A tyrosine next to two arginines on a helix marks this site on a C40 family peptidase from Mesorhizobium. Nearby strands and loops add several leucines, another arginine and a glutamate.

Target sequence: MSAAEFVAAARGFLDVSWVHQGRTERGVDCVGLIVLAMRATGIDAPLAADYGRLQDYRQARRYLEQFCDRVGAPEIGDIVLFKTTQTLHMAIVTEVDELRPKRVIQALGPGSKVVEIGLHFPPLMLWRPKWPS

Starting minibinder, 82 residues: SKKEKELEKELKKYEKKYAAKKAEYDVKLAEYKAEKAKVKARGSVNAEDEKIFEAAKKALRELYEILDKILDIQADLQDLLQ

Modelled complex:
């Protein structure tokens, strides 16, 4: 079970509509994407404690540390936490270059969908799922 | 407030630490990139290459640790304003 399987599962959600608190194959938010893709790998990621949107980094840290280790250098399959204007986002790293996440799979937000795109915002945190051996 | 000014002082302290560690990381990153080019030209990775790669990763990890402190202080300031 590996990072490659997590990324493959996440790619299965490409073009799925963004739905607030969405936790099904028909609609996801950023936490829903992670939960469902993680379940496909056999890791039982917890449902988010709040109402499906992480409002600050402390909530995101508390959520991610339940099934991830904090890491310093990115690898494919890591979860990256970053901030756009004032909104906190989580995405799944699919490409790394020069010790930076280059591309990610992300549930973009209201009116949009799950996409695989270039990451143009600096990472705040990098988290590695605790892959079973 | 007094607590707010205390947190702002602490924030500036860690911002200074961040800048210093960023400068160290930038040097290590440049060494990382140069060594990756040598590996590509040589076609193999040796133990000295691995030490250079790990040094850059270690510096990056340390930089994120300082960022965590900054984020904690910023969150505490935000709590005071609510």
């Amino acid at each position: 079970m590996s990072a490659a399987e997590f990324v493959a599962a996440a790619r299965g959600f490409l073009d799925v509509s963004w739905v607030h608190q969405g936790r099904t194959e028909r609609g996801v938010d950023c936490v829903g994407l992670i939960v469902l893709a993680m379940r496909a790998t056999g890791i039982d990621a917890p449902l988010a404690a709040d109402y499906g949107r992480l409002q600050d980094y402390r909530q995101a840290r508390r959520y991610l540390e339940q099934f991830c280790d904090r890491v310093g250098a990115p690898e494919i399959g890591d979860i990256v936490l970053f901030k756009t204007t004032q909104t906190l986002h989580m995405a799944i790293v699919t490409e790394v270059d020069e010790l930076r996440p280059k591309r990610v799979i992300q549930a973009l937000g209201p009116g949009s969908k799950v996409v695989e795109i270039g990451l143009h915002f600096p990472p705040l945190m990098l988290w590695r799922p605790k892959w079973p051996s | 407030s007094k607590k707010e000014k205390e947190l702002e002082k602490e924030l500036k302290k860690y911002e200074k630490k961040y800048a210093a560690k960023k400068a160290e990381y930038d040097v290590k990153l440049a060494e990382y990139k140069a060594e990756k080019a040598k590996v590509k030209a040589r076609g193999s990775v040796n133990a000295e290459d691995e030490k250079i790669f790990e040094a850059a990763k270690k510096a990056l990890r340390e930089l994120y640790e300082i960022l965590d402190k900054i984020l904690d202080i910023q969150a505490d300031l935000q709590d005071l304003l609510q």

All structures and binding effects described here were computed, not measured.

In the starting model, the binder's second helix made most of the contacts. Its K57, L60, Y64 and L67 lay across a largely nonpolar target surface around G72, L99 and L124, while D68, D72, D76 and D79 paired with target arginines near the tyrosine, Y57. From the first helix, Y32 and K33 reached target L99 and E98. Each mutant was built on the current lead, the best design up to that point, and compared with it.

## Mutant 1: E65K

The predicted verdict on E65K was inconsequential. Neither glutamate nor lysine kept a steady contact with the target, which probably explains why reversing the charge mattered so little. The starting design remained the current lead.

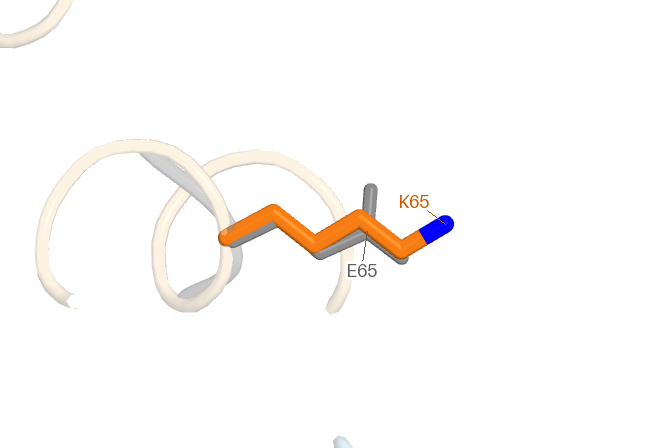
Binder edit E65K, old side chain gray and new orange, with no target residue (blue in other close-ups) near enough to draw. Throughout, dashed lines are the polar contacts of just the one model drawn; the text counts only contacts that most of the models share.

## Mutant 2: K33R and A56I

In silico, affinity declined with K33R and A56I. Binder K33 had formed a salt bridge with target E98, while A56 only grazed target L99. The mutant could not be placed reliably, so contacts cannot show whether the reshaped positive charge or the added bulk was responsible. Both edits were dropped.

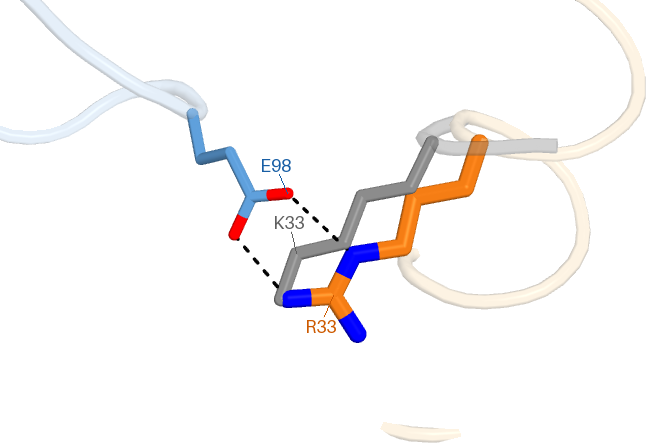
Binder edit K33R beside target E98.

## Mutant 3: D68Y

The short version for D68Y was much worse predicted binding. The aspartate had paired with target R70, and the tyrosine mutant had no dependable pose. Replacing a small acid with a large neutral ring plausibly removed a useful attraction, and D68 stayed.

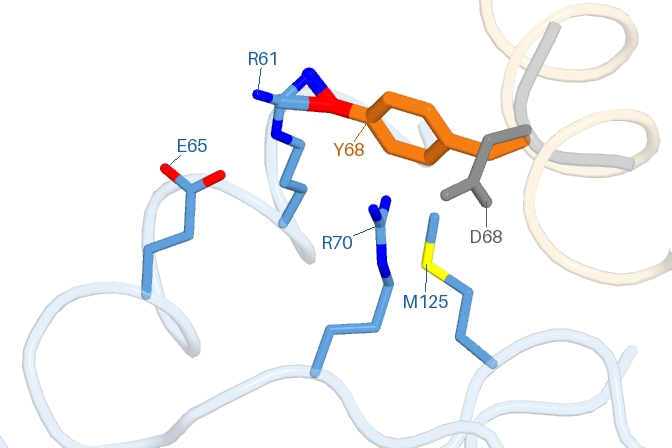
Binder edit D68Y among target R61, E65, R70 and M125.

## Mutant 4: L67F

L67F was computed to be strongly detrimental and was discarded. The leucine had rested against target L124, whereas the mutant's position was uncertain. Both side chains are hydrophobic, so the loss suggests that size and shape mattered here.

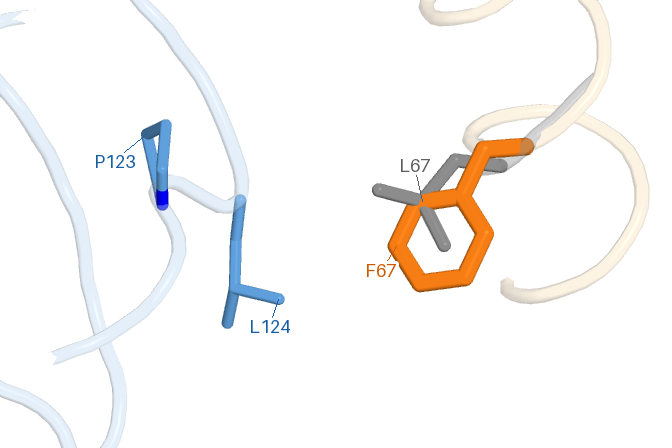
Binder edit L67F near target P123 and L124.

## Mutant 5: L60V and D76F

With L60V and D76F, modelled affinity fell far below that of the current lead. Binder L60 had touched target G72 and L99, and D76 had paired with target R58. Valine shortens the reach and phenylalanine removes the charge, but no trustworthy pose emerged, and either could have been responsible. Neither was kept.

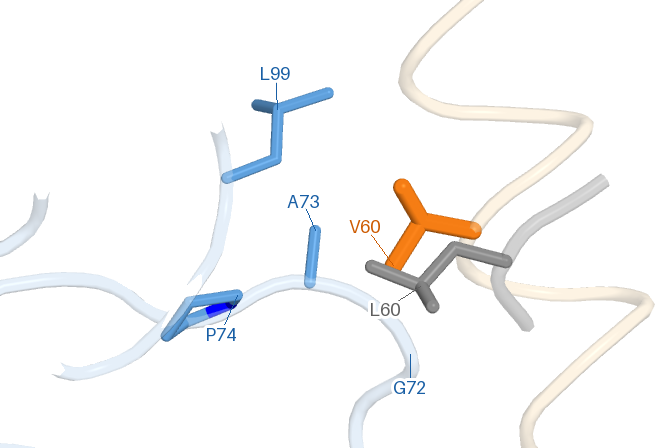
Binder edit L60V with target G72, A73, P74 and L99.

## Mutant 6: K57W

For K57W, the prediction in brief was much weaker binding. The lysine had lain against target A73 and L99, a reminder that a charged residue can also pack through its carbon chain. A rigid indole may not fit there, although the mutant's placement was too uncertain to tell. The lysine stayed.

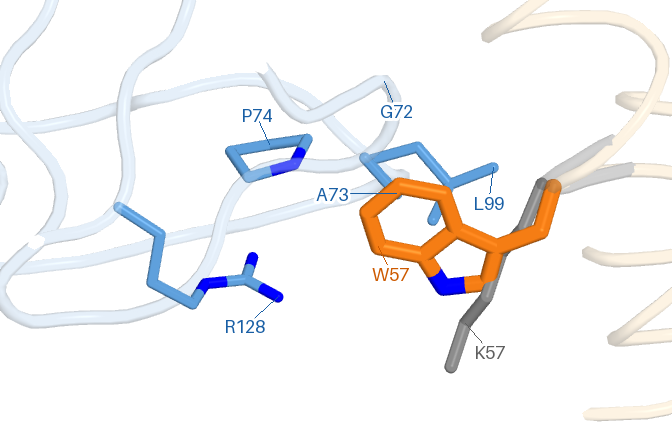
Binder edit K57W, laid onto the earlier pose, with target G72, A73, P74, L99 and R128.

## Mutant 7: D72F

The computed verdict on D72F was beneficial. The aspartate had hydrogen-bonded to target Y57 and formed a salt bridge with target R61. Phenylalanine instead packed against target R58 and R61, while binder D68 gained a hydrogen bond to target Y57 and contact with target Y57 and R61.

Arginine offers a flat guanidinium group and a hydrocarbon stem, both good partners for an aromatic ring, and this may have outweighed the lost polar contacts. The mutant became the current lead.

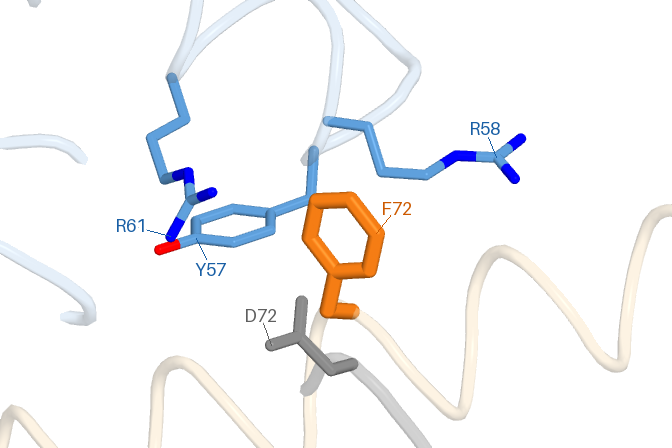
Binder edit D72F with target Y57, R58 and R61.

## Mutant 8: Y32E

In silico, Y32E lowered affinity sharply and was rejected. The tyrosine had leaned on target L99, and no reliable arrangement was found with glutamate. An acid would probably cover that leucine poorly and might also be repelled by target E98.

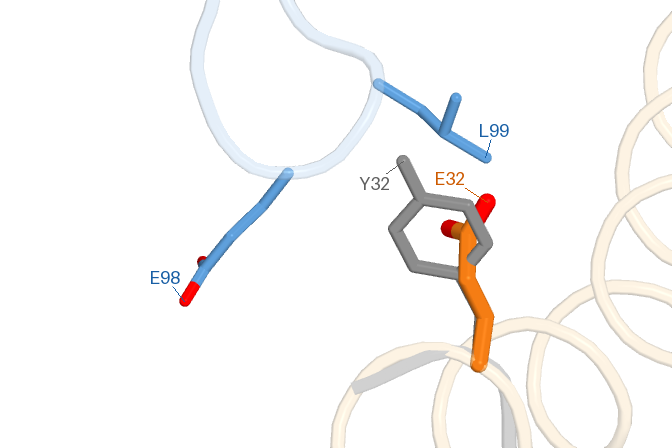
Binder edit Y32E, laid onto the earlier pose, with target E98 and L99.

## Mutant 9: K33Y

The short version for K33Y was no expected change in binding. Tyrosine still touched target E98 but gave up the salt bridge. Binder Y32 and K36 gained contacts with that glutamate, including a hydrogen bond from Y32, while binder R61 lost contact with target G72. Gains and losses may have cancelled, and the edit was not kept.

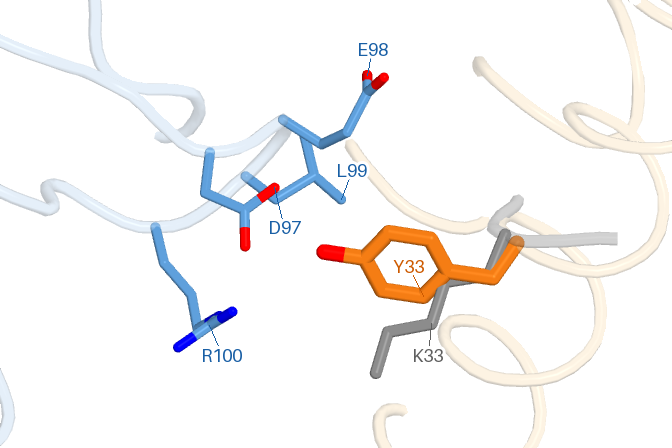
Binder edit K33Y beside target D97, E98, L99 and R100.

## Mutant 10: E65D and D68Q

Together, E65D and D68Q were predicted to be highly detrimental. Binder E65 had only brushed target R70, but D68 by now held salt bridges to target R61 and R70 and a hydrogen bond to target Y57. Losing that charge is a plausible cause, though paired edits and an unresolved pose leave it unproven. The current lead stood.

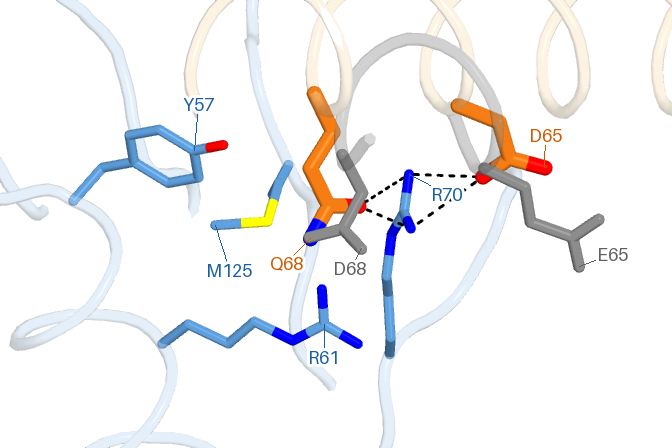
Binder edits D68Q and E65D with target Y57, R61, R70 and M125.

## Mutant 11: K33I and E65D

With K33I and E65D, computed affinity improved over the current lead. Isoleucine kept contact with target E98 without the salt bridge, and binder L29 reached target L99. D65 turned a glancing contact with target R70 into a salt bridge, while binder D68 lost its own bridge to that arginine and the positive binder R61 came close to it. Neither edit was tested alone, so the credit is shared, and both were carried forward.

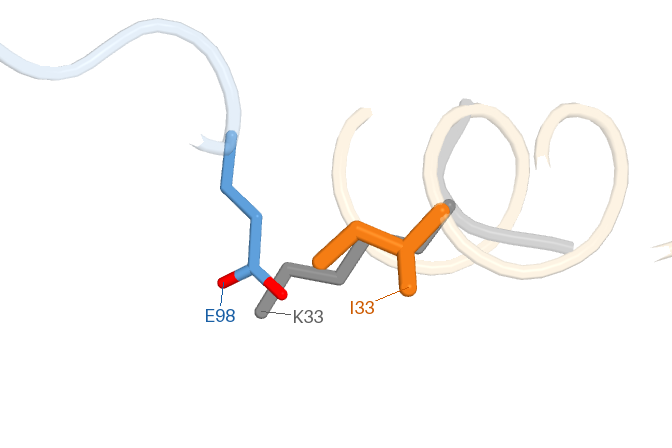
Binder edit K33I beside target E98.

## Mutant 12: L60M and D79P

In brief, L60M with D79P gave far weaker predicted binding. Where leucine had touched target G72, methionine also reached A73, P74 and L99, and binder L67 and D68 gained contact with target M125. Proline, however, lost the D79 salt bridge to target R58 and, lacking a backbone amide hydrogen, may have disturbed the helix. Extra contacts did not ensure a better design, and the pair was dropped.

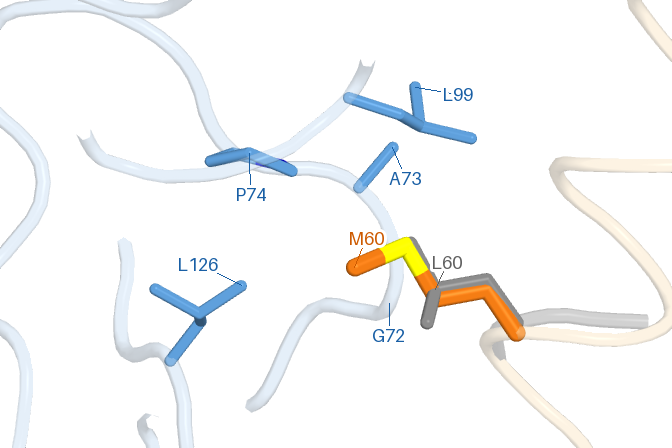
Binder edit L60M with target G72, A73, P74, L99 and L126.

## Mutant 13: F72D

The predicted verdict on the reversion F72D was detrimental. Aspartate recovered its salt bridge with target R61, but the ring's packing against target R58 and R61 disappeared, as did some packing by binder Y64 and D68. This supported the idea that an aromatic face suited the spot better than a charge, and F72 stayed.

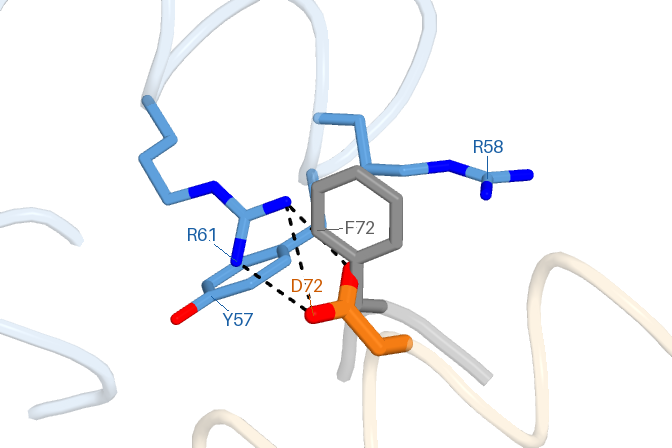
Binder edit F72D with target Y57, R58 and R61.

## Mutant 14: D68P and F72L

Modelled affinity dropped steeply with D68P and F72L. Binder D68 had engaged target Y57, R61 and R70, and F72 had covered target R58 and R61. No credible pose remained. A proline within the helix could have broken both backbone and side-chain hydrogen bonds, but losing the ring may also have counted. Neither edit was retained.

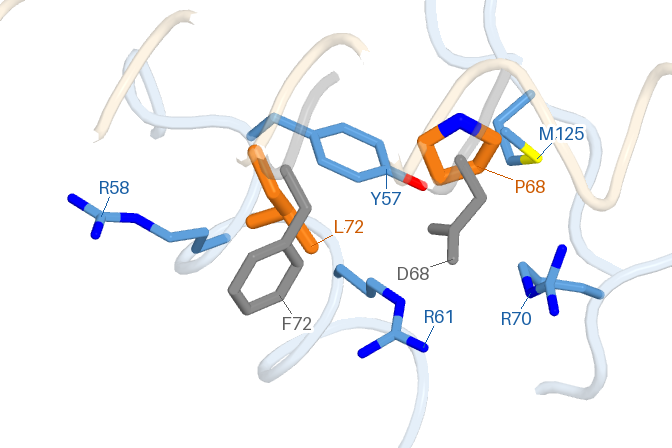
Binder edits D68P and F72L, laid onto the earlier pose, with target Y57, R58, R61, R70 and M125.

## Mutant 15: Q78R

For Q78R, the prediction came down to little change in binding. Glutamine had no lasting target contact, and arginine only skimmed target Q55, apparently too lightly to matter. The current lead kept Q78.

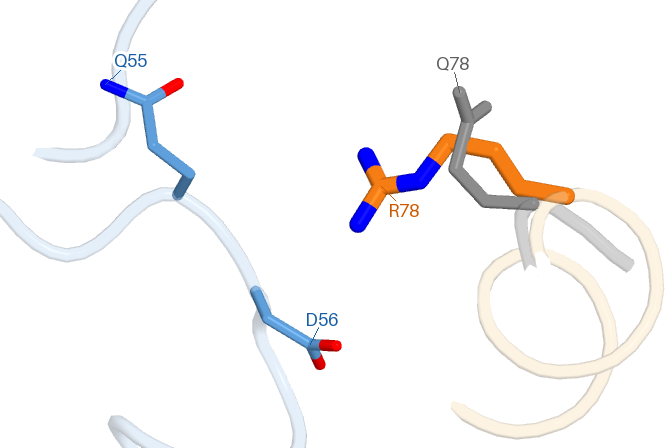
Binder edit Q78R near target Q55 and D56.

## Mutant 16: D68E and A75D

D68E with A75D was computed to be beneficial. The longer E68 kept the hydrogen bond to target Y57, bridged to target R70 as well as R61, and touched M125. Binder A75 had simply rested on target R58, whereas D75 packed along target D56, Y57 and R58 and hydrogen-bonded to the backbone of the latter two. Binder Q78 also gained a hydrogen bond to the backbone of target Q55.

These gains apparently outweighed placing D75 near the acidic target D56 and losing the bridge between binder D79 and target R58. Both edits entered the current lead, their separate contributions unknown.

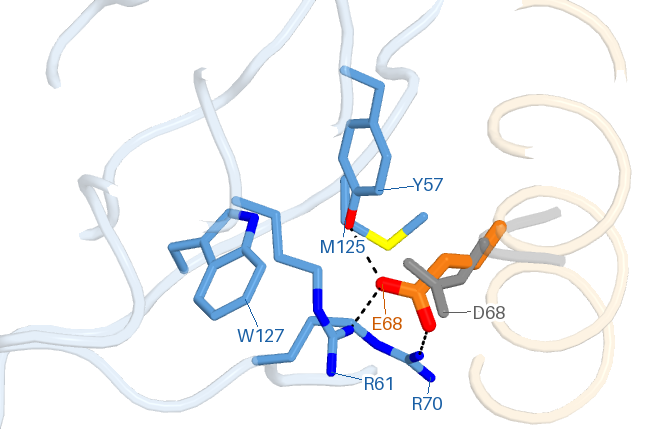
Binder edit D68E with target Y57, R61, R70, M125 and W127.

## Mutant 17: I33E and F72D

In silico, I33E with F72D reduced affinity greatly. Binder I33 had contacted target E98, and F72 had lain against target Y57, R58 and R61. The mutant could not be positioned with confidence. F72D alone had hurt an earlier lead, and repulsion between E33 and target E98 may have added to the loss. Both edits were rejected.

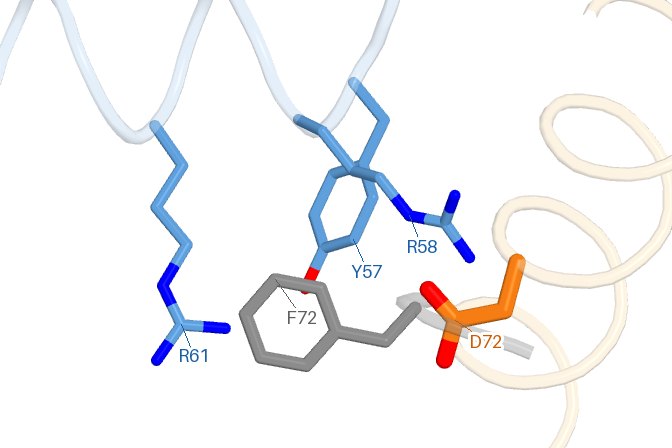
Binder edit F72D beside target Y57, R58 and R61.

## The final design

Mutant 16 was the best overall, carrying K33I, E65D, D68E, D72F and A75D. Its predicted binding was far better than that of the starting design, and its interface was modelled with confidence.

Final sequence: SKKEKELEKELKKYEKKYAAKKAEYDVKLAEYIAEKAKVKARGSVNAEDEKIFEAAKKALRELYDILEKILFIQDDLQDLLQ

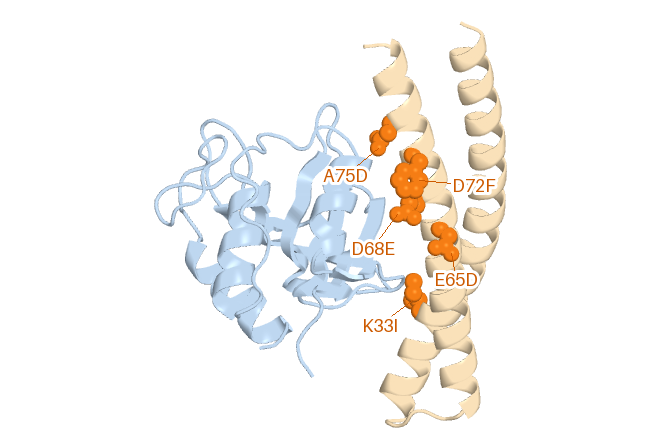
The final complex, target pale blue and binder pale orange, with side chains that differ from the start as orange spheres.

Around target Y57, the predictions favored a ring flanked by acids. Phenylalanine at binder position 72 covered target Y57, R58 and R61, and twice did better than aspartate in direct comparisons. Position 68 suited an acid able to reach target Y57, R61 and R70. Aspartates at binder positions 65 and 75, each introduced with a partner edit, engaged target R70 and the backbone of Y57 and R58, respectively, while binder D76 paired with target R58.

Across the nonpolar surface, the predictions favored keeping binder Y32, K57 and L60 against target L99, and L67 against target L124. Binder Y64 and L71 also packed there but were never varied. Position 33 could do without a positive charge, with isoleucine or tyrosine resting on target E98.

The predictions argued against larger aromatics at binder positions 57 and 67, an acid at 32 or 72, and tyrosine at 68. Less certainly, because the edits came in pairs, they also disfavored prolines in the second helix, glutamine at 68, an acid at 33, and replacing L60 or D76.